# Designing a minibinder for a Trebouxiophyceae transcriptional regulatory protein

Target sequence: MLRTTIHNSRQILRGSPIVMVQAPMRQVRQFRMTETIQMGRRSAKIAGRKGKADAQKAKLYGKIGKLIAQAVRAGGADPIANSRLRDVLQQATVAQLPKDIIDRNMKKADDKNSADFSEMVYEAYGPGGTGFIIEALTDNVNRTAAEVRSAVTKGGGKMADAGSVLFNFTRTGLVMVDPEADEDAALEAALEAALDAGASDMVPAKDDEGVLEGYKVLTSLEEFAAVSTNLAEQKLKLNMEASGLVYMPLADVQVSDDDFAANEGMLERLLAVDDVDAVYTNFQ

Starting binder: GMTFKQALDLYYRTVRRIARMKRVVARIDARGGLPNMAYRAKKHLRELQEDREDLEILLAQLAA

The two are predicted to dock like this:
Amino acid sequence: MLRTTIHNSRQILRGSPIVMVQAPMRQVRQFRMTETIQMGRRSAKIAGRKGKADAQKAKLYGKIGKLIAQAVRAGGADPIANSRLRDVLQQATVAQLPKDIIDRNMKKADDKNSADFSEMVYEAYGPGGTGFIIEALTDNVNRTAAEVRSAVTKGGGKMADAGSVLFNFTRTGLVMVDPEADEDAALEAALEAALDAGASDMVPAKDDEGVLEGYKVLTSLEEFAAVSTNLAEQKLKLNMEASGLVYMPLADVQVSDDDFAANEGMLERLLAVDDVDAVYTNFQ
Amino acid sequence: GMTFKQALDLYYRTVRRIARMKRVVARIDARGGLPNMAYRAKKHLRELQEDREDLEILLAQLAA
Repeated sequence: MLRTTIHNSRQILRGSPIVMVQAPMRQVRQFRMTETIQMGRRSAKIAGRKGKADAQKAKLYGKIGKLIAQAVRAGGADPIANSRLRDVLQQATVAQLPKDIIDRNMKKADDKNSADFSEMVYEAYGPGGTGFIIEALTDNVNRTAAEVRSAVTKGGGKMADAGSVLFNFTRTGLVMVDPEADEDAALEAALEAALDAGASDMVPAKDDEGVLEGYKVLTSLEEFAAVSTNLAEQKLKLNMEASGLVYMPLADVQVSDDDFAANEGMLERLLAVDDVDAVYTNFQ
Repeated sequence: GMTFKQALDLYYRTVRRIARMKRVVARIDARGGLPNMAYRAKKHLRELQEDREDLEILLAQLAA
């Protein structure tokens, strides 16, 4: 009697369909891949995106160089005595700014005839009711204001009153972490690293085609330098071109395909202005 | 399909990942003020636990 029960259990297990054995693993992988690679509606529109990334890289190096010169001019060239310079040099290290650019800008600040830079923030609306925040570092405020206004107007936008666009954004530290080949292990490692570094959040980032581009590690302004340094010490592959102190939109503004192209054109015109170091926008 | 050895190797890896993610979730909850990070971590942990359950069923079937 007891041996008949054991024999029946063996026959049942032997009879299990192979199809049932494979379905959970296929469904799990299909489910995860579908969620991971779910695309936005912009795949046909990404042709100009590489050009924007290259332009923002050049702007990043220029911005940090100007900040170095400004910090040295304000408090001297000794990082031990000058905490503002120390903070900017830390940003330069994370961004892997070439040493010759660092040295050149520190020497430029010692030049008695160097122009004073003013930090300016301009706000504008783009086609479809989108928002633009434009950061500039300029030695001639009137020239820069005129060039920004011209770029906005030619881009189909309208200059905004101070504070009207900023209200829709949050000033945030952003550290971009490149993905690893094993996406699940990379997610877990990025979460733990962000937590260890003292970050406020970690959000997966996908490109317009829905492909995982990396992880956004978000920090307060005060913690950005410390979190950036900690993440670099953890040997994570950082994307310095996409990292920095940024304006993050509270919500994106969805626009038509035609308005999306118009907003891209406005963005390009603004980044072409020499004194403009960064442009943030909420169009999608 | 998947052999018993392949399923067993994946099962042990999944168990280790669950243990890691339980610790990460506990640290996020203990720090507080991280609601989005907590939500994503807990969702990932739940998915791993579902994967472990599926692998337990698969291993039982393959062991027969």

All structures and effects on binding described here come from computation, not measurement.

## Methionine at 17, glutamine at 34, lysine at 40

The first candidate puts methionine in place of the binder's Arg17, glutamine in place of Leu34 and lysine in place of Arg40. It ranks far worse than the start.

No reliable pose emerges, so only the old contacts offer clues. Arg17, on the first helix, forms salt bridges with target Asp184 and Glu188, which neutral methionine cannot do. Leu34, in the loop, rests against target Ser200. Arg40, on the second helix, pairs with target Asp201 and hydrogen-bonds to the Met202 backbone.

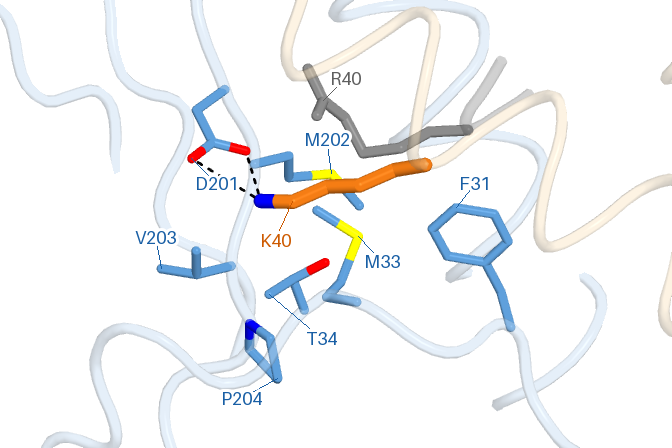
Lysine in place of Arg40 near target Asp201 and Met202, with the old side chain gray, the new one orange and target residues blue. Each close-up shows one of several predicted models, with close polar atoms joined by dashes; a bond that most other predictions lack is treated as absent in the text.

## Tryptophan at 20, glutamate at 44

With tryptophan in place of Arg20 and glutamate in place of His44, predicted affinity falls sharply.

Trp20 lies against target Glu188 and Leu191, but the salt bridge to Glu192 becomes a hydrogen bond. His44 touches target Leu187 and hydrogen-bonds to Glu188, whereas Glu44 does neither, perhaps repelled by the acidic surface. The binder shifts, and its Met21 and Val24 lose contacts.

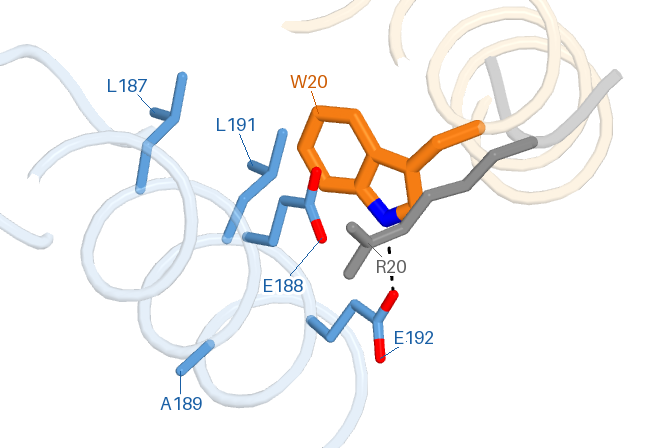
Tryptophan in place of Arg20 beside target Glu188, Leu191 and Glu192.

## Valine at 34, leucine at 37

Valine in place of Leu34 and leucine in place of Met37 leave the ranking about level, and the start remains the running best.

The shorter Val34 only grazes target Ser200. Leu37 stays against target Asp201 and trades Leu191 for Leu195, so one hydrophobic contact may stand in for another.

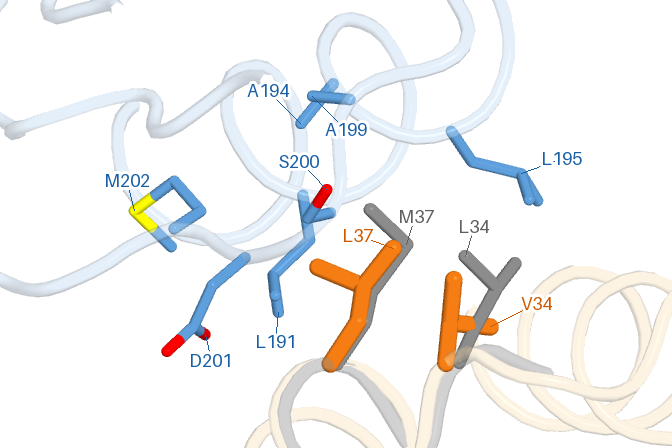
Valine in place of Leu34 and leucine in place of Met37 near target Leu195, Ser200 and Asp201, with the old binder overlaid on the new pose.

## Proline at 41, glutamate at 54

This candidate carries proline in place of Ala41 and glutamate in place of Asp54. It is predicted to diminish binding greatly.

The original residues merely brush target Leu191 and Val28, respectively, and the candidate has no dependable pose. Proline lacks a backbone NH and may distort the second helix beside the interface.

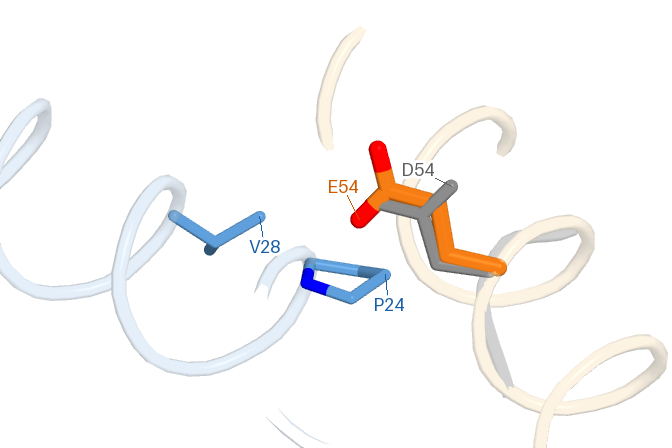
Glutamate in place of Asp54 near target Pro24 and Val28, overlaid on the earlier pose.

## Proline at 54, asparagine at 62

Proline in place of Asp54, with asparagine in place of Leu62, leaves predicted affinity essentially unchanged, and neither is kept.

Pro54 has no lasting target contact, and Asn62 just reaches target Thr5. This end of the second helix contributes little contact, which may explain why it tolerates proline.

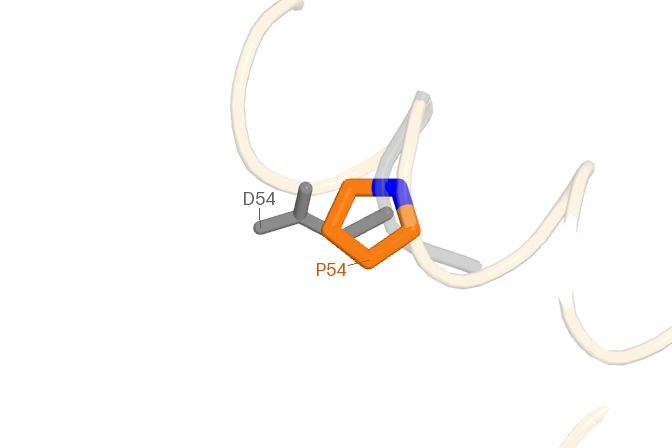
Proline in place of Asp54, with the old binder overlaid on the new pose and no target residue close enough to draw.

## Histidine at 17, isoleucine at 31

Next come histidine in place of Arg17 and isoleucine in place of Arg31. The candidate ranks about even with the start, which stays the running best.

His17 gives up the salt bridges but hydrogen-bonds to target Glu188. Ile31 loses arginine's hydrogen bond to the backbone of target Leu195. Other polar contacts go too, but binder Arg20 gains a salt bridge to target Glu188, possibly compensating.

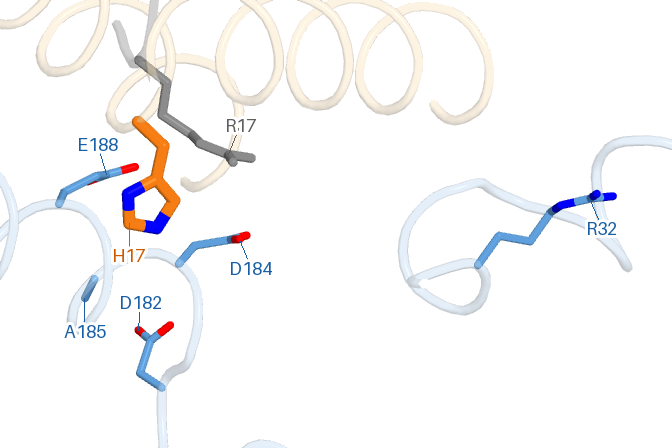
Histidine in place of Arg17 beside target Asp184, Ala185 and Glu188.

## Serine at 20, phenylalanine at 41, isoleucine at 60

Serine in place of Arg20, phenylalanine in place of Ala41 and isoleucine in place of Ala60 together rank much worse.

The pose is uncertain. Serine cannot reproduce the salt bridge to target Glu192, and phenylalanine may crowd target Leu191. Ala60 has no regular partner to lose.

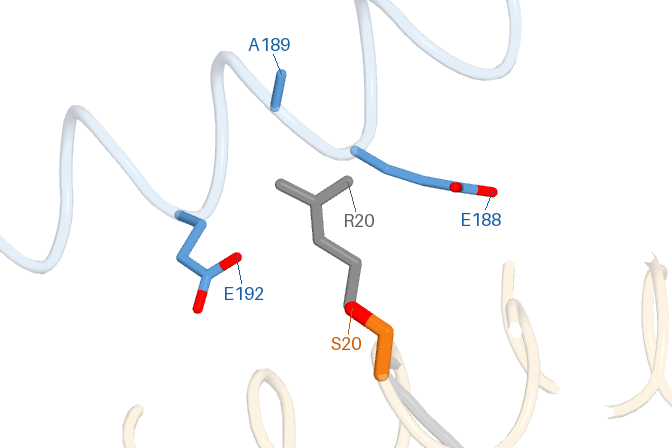
Serine in place of Arg20 near target Glu188 and Glu192, overlaid on the earlier pose.

## Tyrosine at 20, glutamine at 22, glutamate at 61

This candidate has tyrosine in place of Arg20, glutamine in place of Lys22 and glutamate in place of Gln61. Predicted affinity rises, making it the running best.

Tyr20 lies along target Glu188 and Glu192 and hydrogen-bonds to the latter, replacing a salt bridge. Glu61 picks up contact with target Ile18, while position 22 stays clear of the target. Either new contact could help, but neither is tested alone. Binder Arg40 loses its backbone hydrogen bond to target Met202.

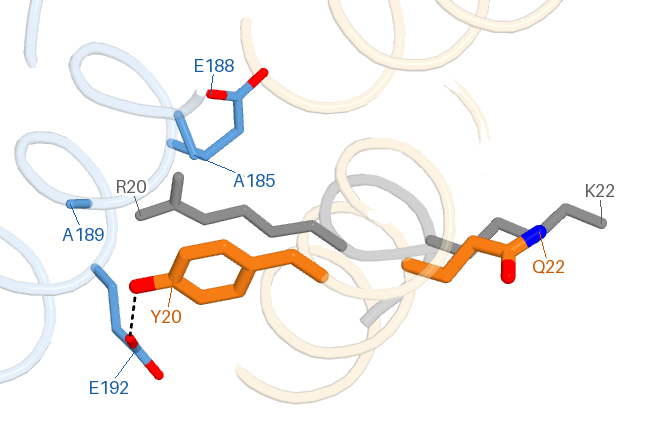
Tyrosine in place of Arg20 and glutamine in place of Lys22, with target Glu188 and Glu192.

## Histidine at 17, phenylalanine at 37, aspartate at 53

Adding histidine in place of Arg17, phenylalanine in place of Met37 and aspartate in place of Glu53 is predicted to diminish binding substantially.

His17 again swaps a salt bridge to target Glu188 for a hydrogen bond. Phe37 keeps methionine's partners, including target Leu191 and Leu195, and adds Ala199 and Ser200. Position 53 stays unengaged. The contacts do not explain so large a drop, though the rigid ring may fit poorly.

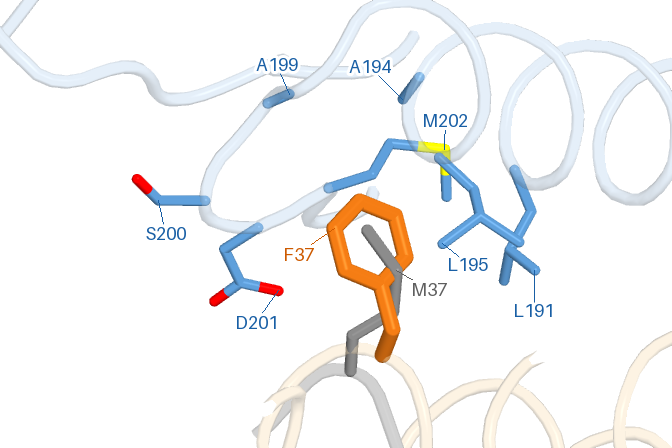
Phenylalanine in place of Met37 among target Leu191, Ala194, Leu195 and Asp201.

## Valine at 2, glutamine at 36, aspartate at 61

With valine in place of Met2, glutamine in place of Asn36 and aspartate in place of Glu61, the candidate ranks worse.

Position 2 makes no stable contact either way, and Gln36 touches target Asp201 as asparagine does. The shorter Asp61 loses target Ile18, a possible cause.

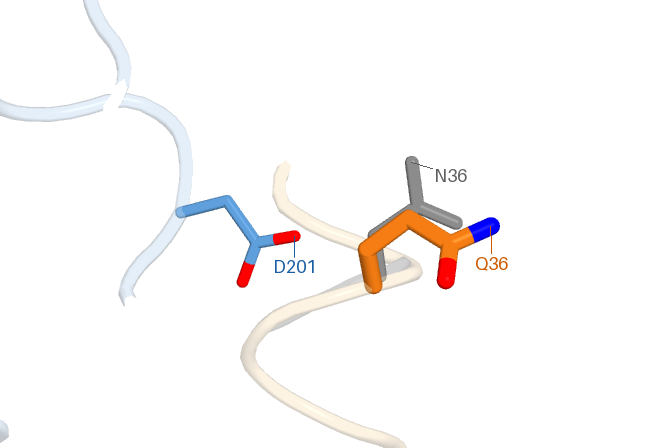
Glutamine in place of Asn36 beside target Asp201.

## Arginine at 20, glutamine at 51, arginine at 61

Here the substitutions are arginine in place of Tyr20, glutamine in place of Asp51 and arginine in place of Glu61. Predicted affinity falls.

Arg20 regains its salt bridge to target Glu192 but lacks tyrosine's packing, and Gln51 newly meets target Phe31. Arg61 loses target Ile18, as Asp61 does, hinting that glutamate is useful here.

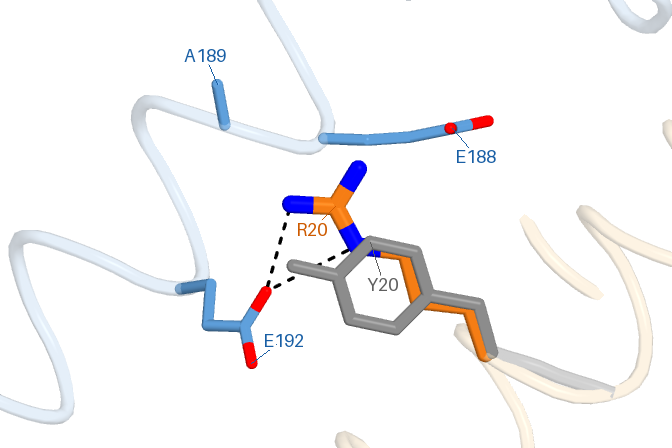
Arginine in place of Tyr20 near target Glu188 and Glu192, with the old binder overlaid on the new pose.

## Aspartate at 47, isoleucine at 50

Aspartate in place of Glu47 and isoleucine in place of Glu50 rank below the running best.

Neither glutamate has a steady partner. Asp47 now skims target Arg29 and Ile50 leans on target Arg26, so lost contacts are not the explanation. Removing a negative charge near these arginines might be.

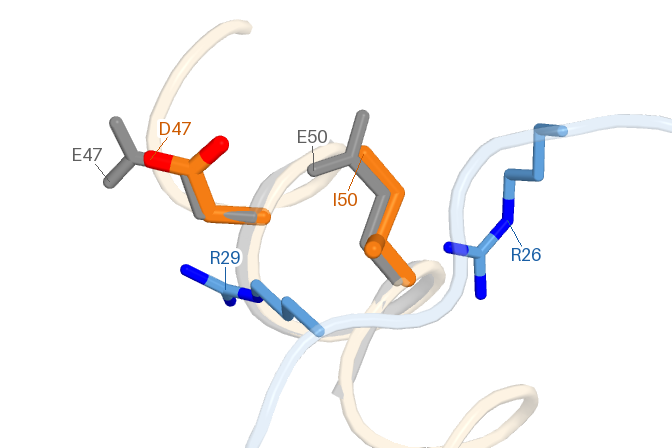
Aspartate in place of Glu47 and isoleucine in place of Glu50 near target Arg26 and Arg29, with the old binder overlaid on the new pose.

## Phenylalanine at 17, proline at 24, alanine at 34

With phenylalanine in place of Arg17, proline in place of Val24 and alanine in place of Leu34, predicted affinity drops steeply.

No convincing pose is found. Phenylalanine cannot form the salt bridge to target Glu188, proline may kink the first helix opposite target Leu191 and Leu195, and alanine offers less surface to target Ser200.

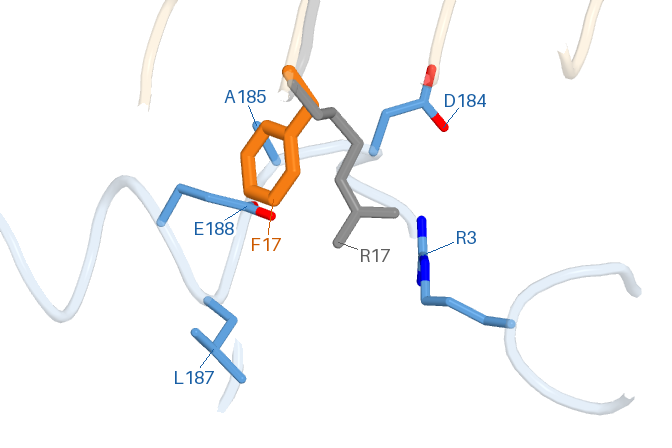
Phenylalanine in place of Arg17 near target Asp184 and Glu188, overlaid on the earlier pose.

## Arginine at 20, methionine at 40

Arginine in place of Tyr20, paired with methionine in place of Arg40, is predicted to boost binding and becomes the running best.

Arg40 by now only grazes target Val203, whereas Met40 settles against target Leu187 and Met202, hydrophobic partners suited to its flexible, nonpolar chain. Arg20 forms a salt bridge to target Glu188, while binder Arg27 loses its bridge to target Glu192. Met40 is a plausible source of the gain, but it is never tested alone.

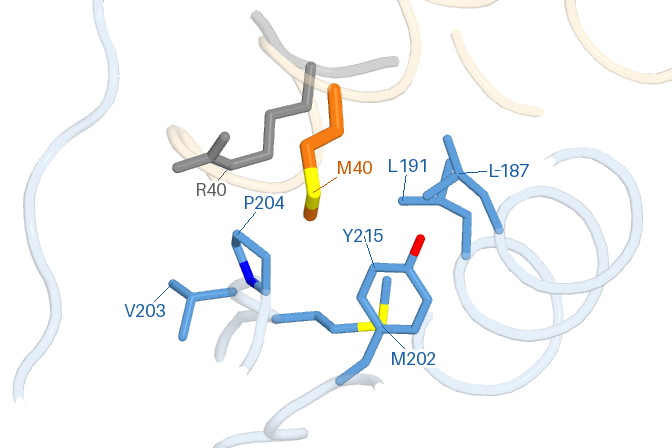
Methionine in place of Arg40 near target Leu187 and Met202, with the old binder overlaid on the new pose.

## What this target wants from a binder

That last candidate is the best overall, ranking far better than the start with a confidently predicted interface. It differs from the start at Gln22, Met40 and Glu61.

Final binder: GMTFKQALDLYYRTVRRIARMQRVVARIDARGGLPNMAYMAKKHLRELQEDREDLEILLAELAA

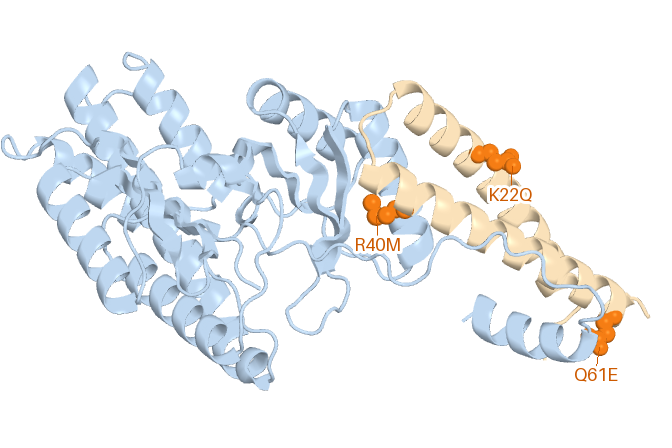
The final complex, with the target pale blue, the binder pale orange and side chains that differ from the start as orange spheres.

The predictions favor positive charge facing the target's acidic helix. Binder Arg17 and Arg20 pair with target Glu188, and binder Arg27 with target Asp196. Tyrosine is also workable at 20.

They also favor flexible hydrophobic side chains alongside those charges. Binder Met37 covers target Leu191, Ala194 and Leu195, binder Met40 meets target Leu187 and Met202, and binder Ile28 adds packing on target Leu195. Hydrogen bonds run from binder Asn36 to target Asp201 and from binder His44 to target Glu188. Glu61 looks worth keeping, although it has no steady contact in the final model.

The features to avoid all come from combined substitutions, so each remains a suspect only: proline at 24 or 41, phenylalanine at 37 or 41, a nonpolar residue at 17, serine or tryptophan at 20, and an acid at 44.